# Mutating a minibinder against 40S ribosomal protein S20

The target was 40S ribosomal protein S20 from Hanseniaspora.

Target sequence: MSEVEKVEIQDQPEKVYYVQLNMVSSNVKELEEFATVAGNKFSALKTKKGPVRLPTKTLKITTRKTPNGEGSKTWETYELKVHKRYITGQIPASAIVHFLNFTVPSSVTVSIQTKESSA

Starting binder sequence: GESLEEKLEKLAKKYPPKAKGDPSIEIKGNPTKEEVLEQAEKLLKFIDYKEFAEKIKKLVEEEIKKAEEEGDYQMILKILVYVMILLFSNN

The two are predicted to dock like this:
């Protein structure tokens, strides 16, 4: 009985995780800067999608311009714009730690969602 | 002096954790103490190995005390992200 020797080839799929970065801020400049940094980190991924700009949410606060309201009624609307971006990618487990090297600016909120990609 | 990453890796070898589901972490640029505790509690629910979860809770509490002087709680959220990665590394 001849013995069949197999050379084990490292083609076993490494576990890949679907990662979605959701970024939200009222400061569009800091949000775009952070999105660029995060996007550059994701650029090595074939599965990269984004940064995608989502519709800006506008919150309106209406107040009186003048304290006494003499004459015509004058109102001023203050707008708070909430800007949103997302980046997605499928990342091998060994590469995920790379994202620990970024710092989130004080005006930005990042939600990191992960899902194990089967097969 | 052992690094925080080395400490967490040794802990994960002793009490090998696995994720129960699909964890997520929210990182704010200027988080409050309560927001950090909320994220920690949320992540702990995804850890199957109870002793590992208890050690992580203790670590977070120790780091909160350090952060009170510096006013920078974001590092604690990054620790939680690293723990989340360790959960998937053992799956």
């Amino acid at each position: 009985m001849s013995e069949v020797e197999k050379v084990e080839i490292q083609d076993q799929p490494e576990k890949v995780y679907y990662v979605q970065l959701n970024m939200v801020s009222s400061n569009v400049k800091e949000l775009e800067e952070f999105a660029t940094v995060a996007g550059n980190k994701f650029s090595a991924l074939k599965t990269k999608k984004g940064p995608v700009r989502l519709p800006t949410k506008t919150l309106k606060i209406t107040t009186r311009k003048t304290p006494n309201g003499e004459g015509s009624k004058t109102w001023e609307t203050y707008e708070l714009k909430v800007h949103k971006r997302y980046i997605t990618g499928q990342i091998p487990a060994s590469a995920i730690v790379h994202f620990l090297n970024f710092t989130v600016p004080s005006s930005v909120t990042v939600s990191i969602q992960t899902k194990e990609s089967s097969a | 002096g052992e690094s925080l990453e080395e400490k967490l890796e040794k802990l994960a070898k002793k009490y090998p954790p696995k994720a129960k589901g699909d964890p997520s972490i929210e990182i704010k640029g200027n988080p409050t103490k309560e927001e950090v505790l909320e994220q920690a509690e949320k992540l702990l629910k995804f850890i199957d190995y109870k002793e590992f979860a208890e050690k992580i809770k203790k670590l977070v509490e120790e780091e909160i005390k350090k952060a009170e002087e510096e006013g920078d709680y974001q590092m604690i959220l990054k620790i939680l992200v690293y723990v989340m990665i360790l959960l998937f590394s053992n799956n």

All structures and outcomes here were computed rather than measured, so read each effect on binding as a prediction.

## Round 1: E26→F, K28→L and F88→I

On the binder's first strand, E26 grazed target T109, V110 and S111, and K28 rested against target T109. F88, in the binder's fourth helix, lay against target Y17 and T114 and hydrogen-bonded to the Y17 backbone.

With these mutations, the complex was predicted to form less readily, and the starting binder remained the working design. No reliable binding position emerged, leaving the new contacts unknown. Isoleucine may have covered Y17 less well than an aromatic ring.

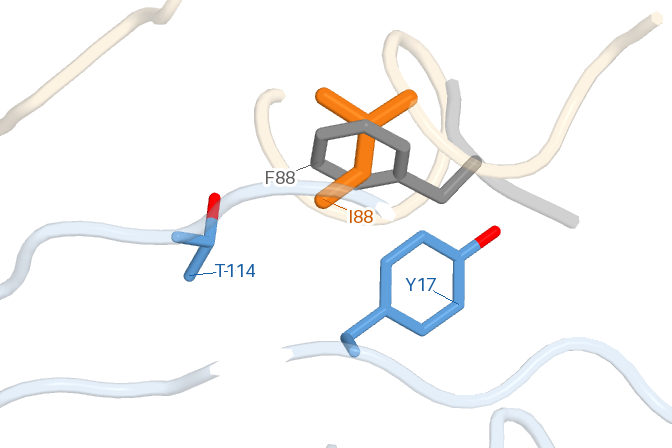
F88→I near target Y17 and T114, with the old side chain gray, the new one orange and target residues blue. Each close-up shows one of several predicted models, with close polar atoms joined by dashes; the text counts only contacts that most of the models share.

## Round 2: I27→R and Y82→F

Binder I27 made a strand-to-strand backbone hydrogen bond with target V110 and nestled against target V104 and I112. Binder Y82, in the fourth helix, touched target V97.

Predicted binding was severely impaired, and both mutations were dropped. The variant could not be placed with confidence. Y82→F removed only a hydroxyl, so the likelier culprit was arginine, whose charge would be costly to bury among hydrophobic side chains.

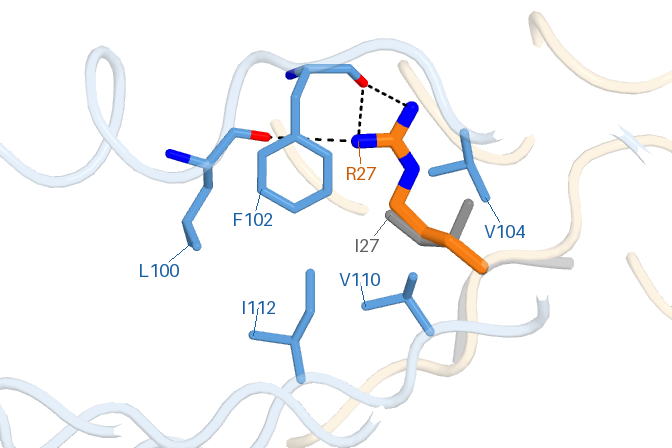
I27→R with target L100, F102, V104, V110 and I112.

## Round 3: S24→E, K28→A and N30→D

Along the binder's first strand and the following loop, S24 touched target Q113, K28 touched target T109, and N30 touched target S106.

The computed verdict was an impaired binder, with no dependable placement, and the working design stood. Adding acids while removing a lysine made this edge more negative, which may have been unfavorable.

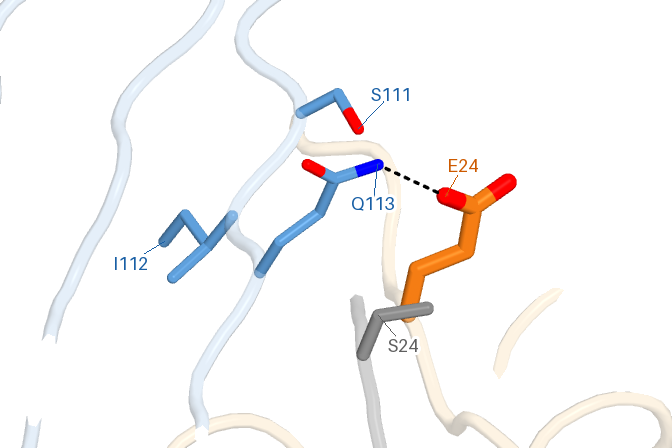
S24→E beside target S111, I112 and Q113.

## Round 4: N30→M and M84→L

Binder N30 sat in a loop against target S106, while binder M84 reached from the fourth helix to target I112.

The complex was expected to form less readily, so neither mutation was kept. Its geometry was uncertain. Leucine is branched and less adaptable than methionine and may have fitted I112 poorly, though losing the polar asparagine could also have mattered.

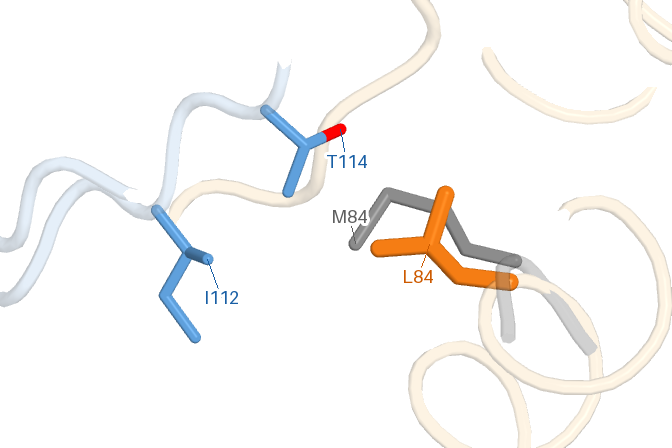
M84→L near target I112 and T114, with the variant laid onto the earlier design's pose.

## Round 5: E26→I, K28→W and Q74→F

Binder E26 and K28 lay along the target strand around T109. Q74, in the binder's fourth helix, leaned on target V104 and hydrogen-bonded to its backbone.

Modelled binding was greatly impaired, and the variant was discarded without a credible bound structure. Phenylalanine cannot reproduce glutamine's side-chain hydrogen bond, which offered one explanation. The hydrophobic additions to the strand offered another.

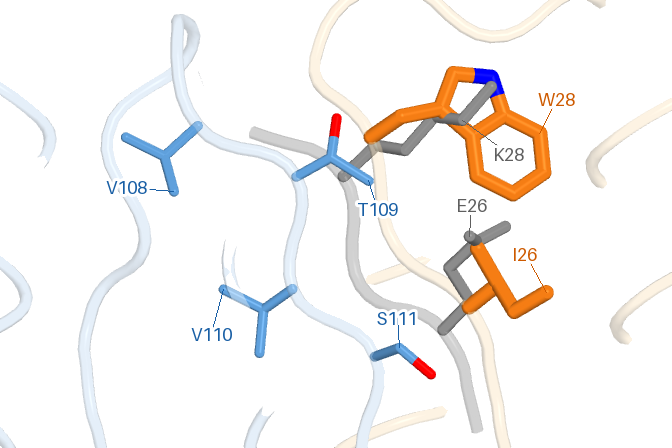
K28→W and E26→I opposite target V108, T109, V110 and S111.

## Round 6: G29→D and F88→Y

Binder G29, just past the first strand, formed a backbone hydrogen bond with target V108. Binder F88 lay against target Y17 and T114.

The predicted verdict was a much poorer binder, and nothing was carried forward. The chains found no convincing arrangement. Glycine permits backbone angles that other residues resist, so aspartate may have disturbed the pairing with V108; tyrosine's hydroxyl might also have been hard to accommodate.

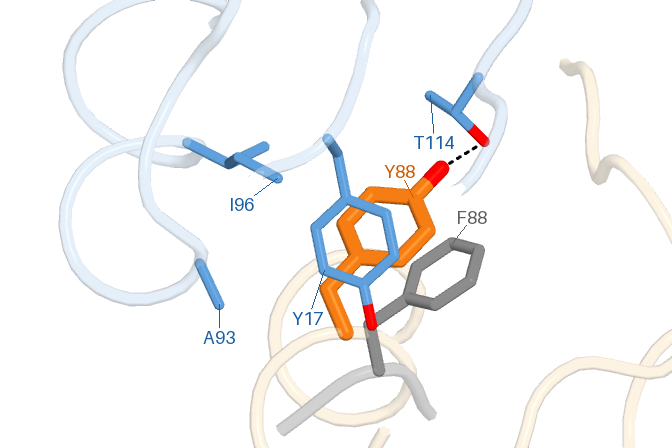
F88→Y with target Y17, A93, I96 and T114.

## Round 7: K28→Y and N91→Q

Binder K28 contacted target T109, and N91, the binder's last residue, hydrogen-bonded to the backbone of target K15.

This complex was predicted to form less readily, leaving the working design unchanged. Without a trustworthy placement, the cause stayed unclear. Every replacement of K28 so far had fared poorly, but always alongside other mutations.

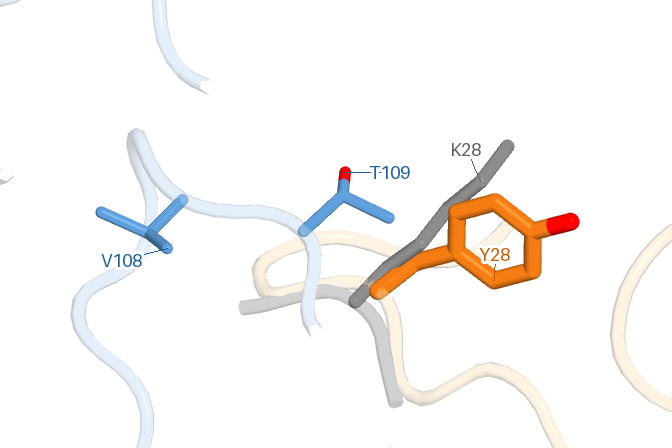
K28→Y beside target V108 and T109.

## Round 8: K78→Y and I85→V

Both positions lay in the binder's fourth helix. K78 hydrogen-bonded to the backbone of target F102, and I85 pressed against I96 and V97 in the target's helix.

Computed binding was impaired, and the pair was set aside. The new contacts could not be established. Tyrosine lacks the flexible, charged tip that suits a backbone carbonyl, and valine, a carbon smaller than isoleucine, may have left a gap.

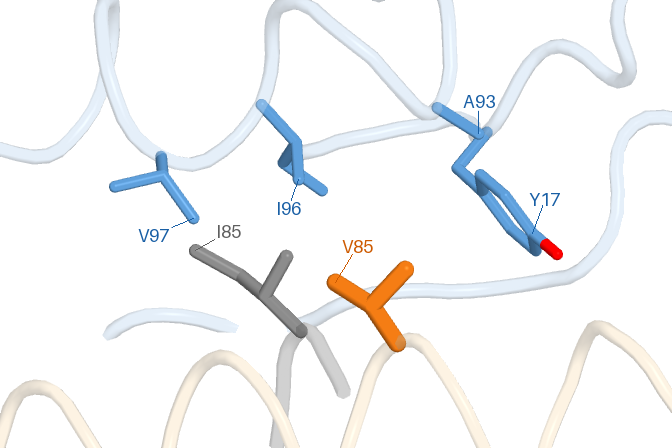
I85→V facing target Y17, A93, I96 and V97.

## Round 9: K78→F, Y82→I and I85→V

These mutations ran along one face of the binder's fourth helix, where K78 bonded to target F102, Y82 touched target V97, and I85 met target I96 and V97.

The modelled verdict was a weaker binder of uncertain placement, and it was not adopted. Like the preceding variant, it lost the lysine and shortened I85, so either could have been the shared problem. Isoleucine and valine also favor helices only modestly.

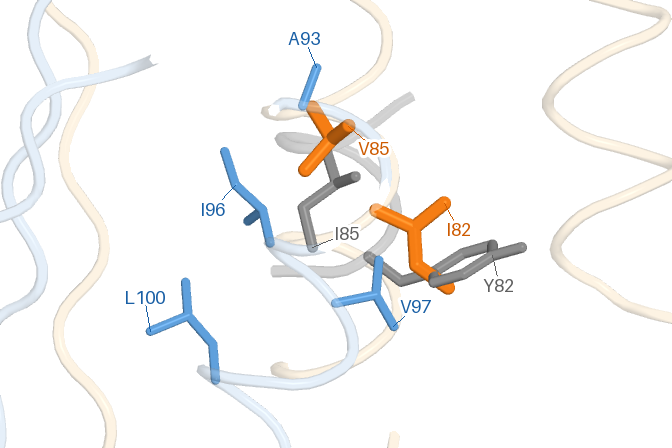
I85→V and Y82→I with target A93, I96, V97 and L100.

## Round 10: E26→S and Y82→H

Binder E26 only skimmed target T109, V110 and S111, while binder Y82 rested on target V97.

The complex was predicted to form about as readily as before, and the working design was retained. S26 skimmed the same residues, and H82 made no consistent target contact. Apparently neither the glutamate nor the tyrosine's contact with V97 was essential in this design.

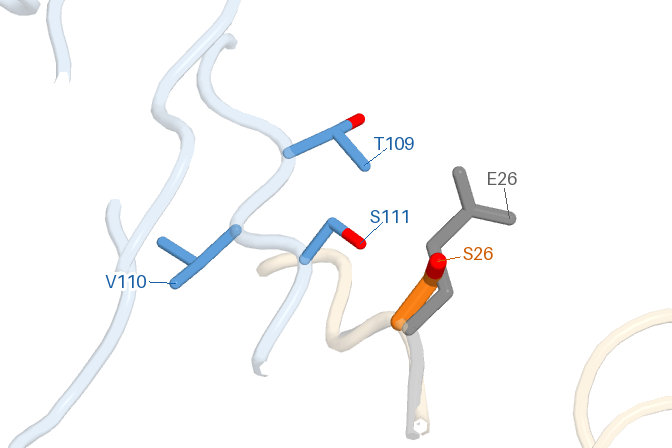
E26→S across from target T109, V110 and S111.

## Round 11: P23→I, I27→F and Q74→K

Binder P23, in the loop before the first strand, hydrogen-bonded to the backbone of target T114. Binder I27 touched target V104 and I112, and binder Q74 bonded to the V104 backbone.

Binding was expected to be impaired, and the mutations were dropped. No well-defined complex emerged. Phenylalanine may have crowded the space that isoleucine filled, but the loop's lost rigidity and the altered bonding group at position 74 were also plausible causes.

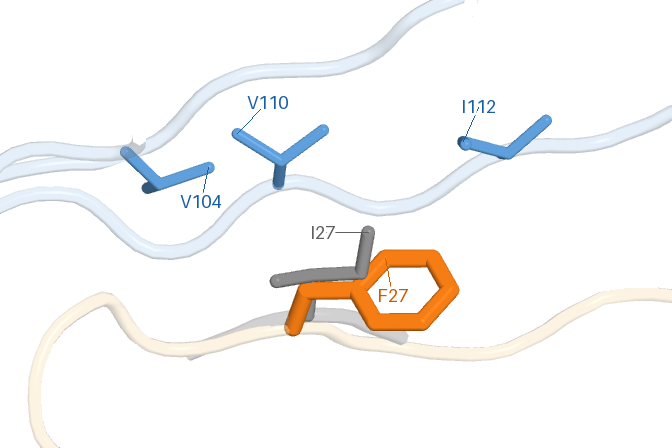
I27→F among target V104, V110 and I112.

## Round 12: P23→L and S24→Y

At the entrance to the binder's first strand, P23 bonded to target T114 and S24 touched target Q113.

The predicted verdict was an impaired binder, again with no secure placement, so the working design stayed. Both variants lacking P23 had now done worse, consistent with proline shaping this loop, although both carried other changes.

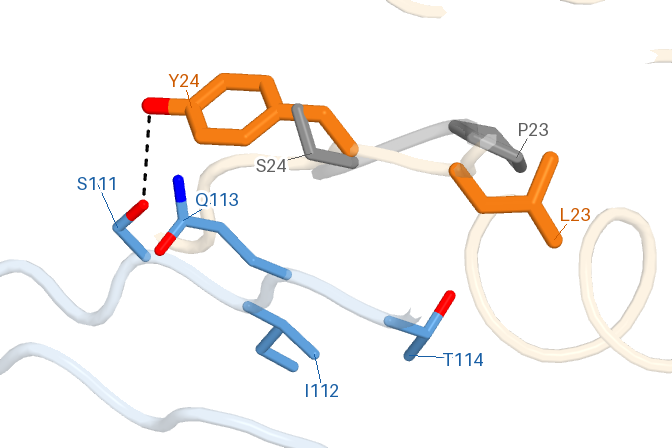
S24→Y and P23→L alongside target S111, I112, Q113 and T114.

## Round 13: D22→N and K28→P

Binder D22, in the loop before the first strand, lay against target K115. Binder K28 lay against target T109.

With these mutations, the complex was predicted to form far more readily, and the variant became the working design. N22 only brushed target T114 and K115, and P28 only brushed target V104, V108 and T109. Binder I85 gained contact with target Y17, while the hydrogen bonds from binder F88 to target Y17 and binder N91 to target K15 disappeared.

These contacts did not readily explain the gain. Proline restricts its own backbone and may have held the strand in a shape suited to pairing, which leucine, alanine, tryptophan and tyrosine would not enforce. Its effect could not be separated from that of D22→N.

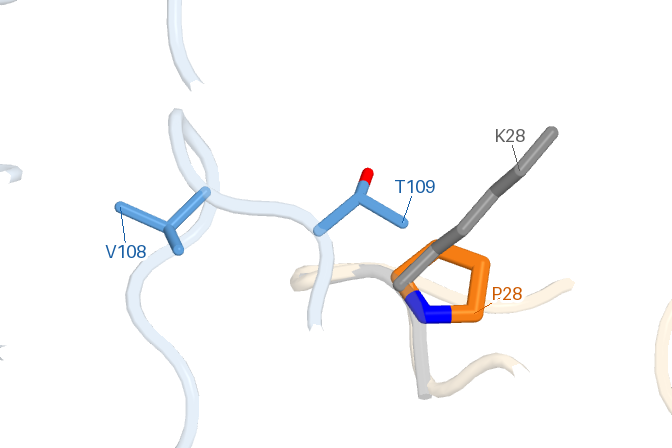
K28→P next to target V108 and T109.

## Round 14: S24→A and N30→R

In the new working design, binder S24 still touched target Q113, while binder N30 made only glancing contact with target S106.

Predicted binding was impaired, and neither mutation was kept. Yet A24 retained the Q113 contact, R30 settled against S106, and binder E26 gained contact with target S111. The contacts left this loss unexplained: touching more of the target did not ensure a better design.

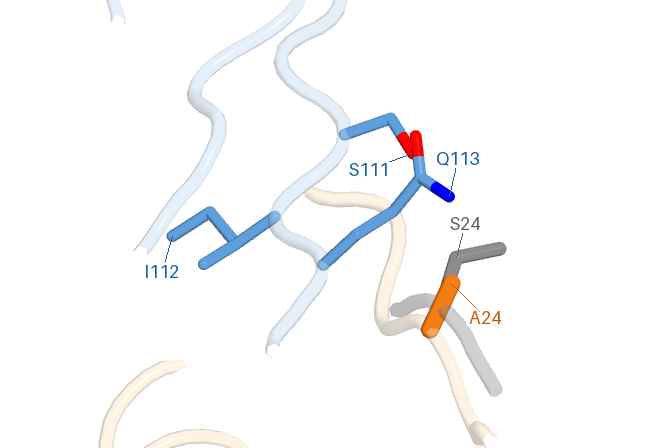
S24→A near target S111, I112 and Q113.

## Round 15: N22→K, M75→R and S89→G

Binder N22 grazed target T114 and K115, and M75, in the binder's fourth helix, had no lasting target contact. Binder S89, in the loop after that helix, rested on target Y17.

The computed verdict was a greatly improved binder, and all three mutations entered the working design. K22 lay against target E116, G89 formed a backbone hydrogen bond with target Y18, and R75 still made no regular target contact. Binder Y82 also gained contact with target L100, and binder N90 with target K15.

Lysine's charge plausibly complemented E116, and glycine may have let the tail turn toward Y18. Neither contribution was isolated, and R75 could have helped indirectly.

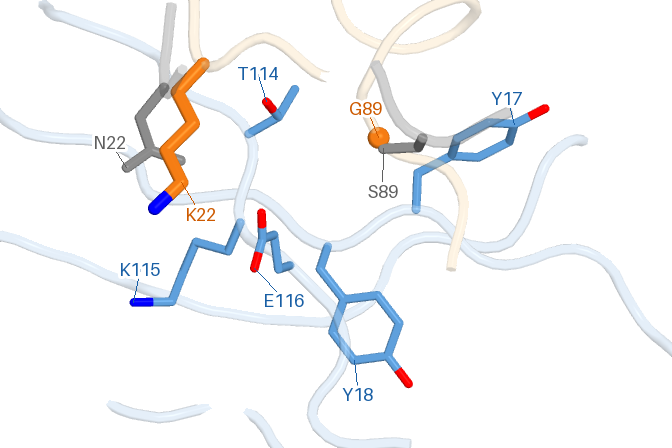
S89→G and N22→K with target Y17, Y18, T114, K115 and E116.

## Round 16: K20→D and I25→F

Binder K20, in the loop before the first strand, lightly touched target E116. Binder I25 paired through its backbone with target I112.

The complex was expected to form far less readily, and both mutations were rejected. D20 had no steady contact with the target, while F25 kept the backbone bond. Binder M84 and F88 lost contact with target T114, and the bond from binder G89 to target Y18 vanished, although binder N91 gained a hydrogen bond to target K15.

The larger ring may have displaced the binder's fourth helix, and aspartate may have been repelled by E116.

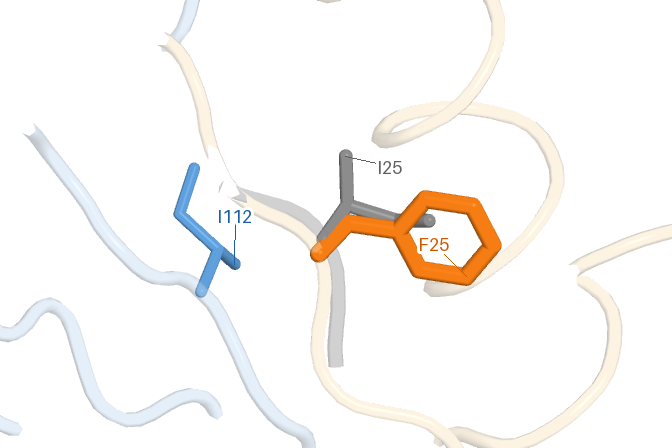
I25→F beside target I112.

## Round 17: I27→F and G89→D

Binder I27 touched target V104 and paired with the backbone of target V110. Binder G89 paired with the backbone of target Y18.

Modelled binding was severely impaired, with no reliable placement, and the working design stood. I27→F had now appeared in two poorer variants, supporting a size limit without proving one. Aspartate may also have resisted the turn that glycine allowed.

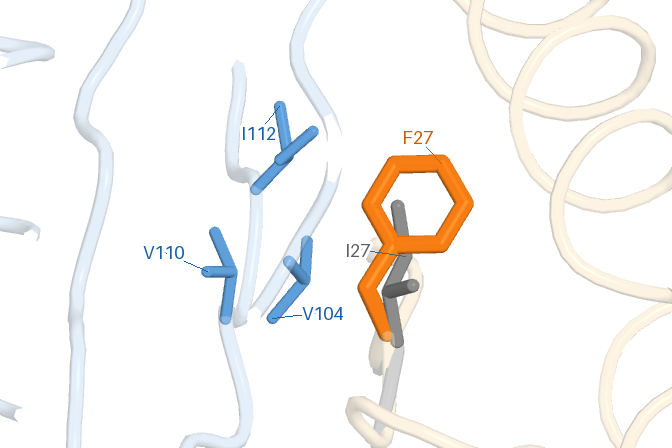
I27→F with target V104, V110 and I112.

## The final design

The best design came from round 15 and differed from the start by D22→K, K28→P, M75→R and S89→G. It was predicted to bind far better than the starting binder, with a confidently modelled interface.

Final binder sequence: GESLEEKLEKLAKKYPPKAKGKPSIEIPGNPTKEEVLEQAEKLLKFIDYKEFAEKIKKLVEEEIKKAEEEGDYQRILKILVYVMILLFGNN

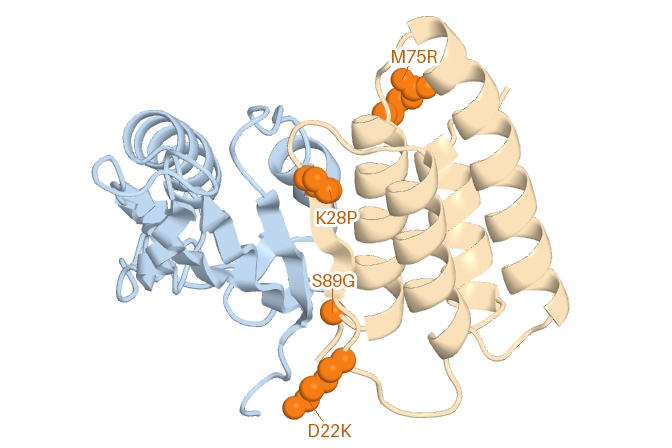
The whole final complex, with the target pale blue, the binder pale orange and side chains that differ from the start as orange spheres.

## What this target wants from a binder

The predictions favored a strand running along the target's own, with binder I25, I27 and G29 making backbone hydrogen bonds to target I112, V110 and V108. Isoleucine suited positions 25 and 27, and the best design had proline at 28 and glycine at 29. It also retained P23, S24 and N30.

Beside that strand, the predictions favored a helix presenting hydrophobic side chains. Binder V81 met target L100 and I112, M84 and F88 covered target T114, and I85 reached target Y17, V19, I96 and F99. Binder Y82 touched target I96 and L100, though histidine had been tolerated there earlier. Binder Q74 and K78 supplied polar tips for the backbones of target V104 and F102.

At the edges, the favored combination placed a lysine at binder position 22, near target E116, and a glycine at 89, beside target Y18.

The predictions argued against aromatic rings at binder positions 25 and 27, charge at 27, aspartate at 20 or in place of either interface glycine, shortening I85, and replacing Q74 or K78. Because mutations always came in groups, each of these preferences remained an inference.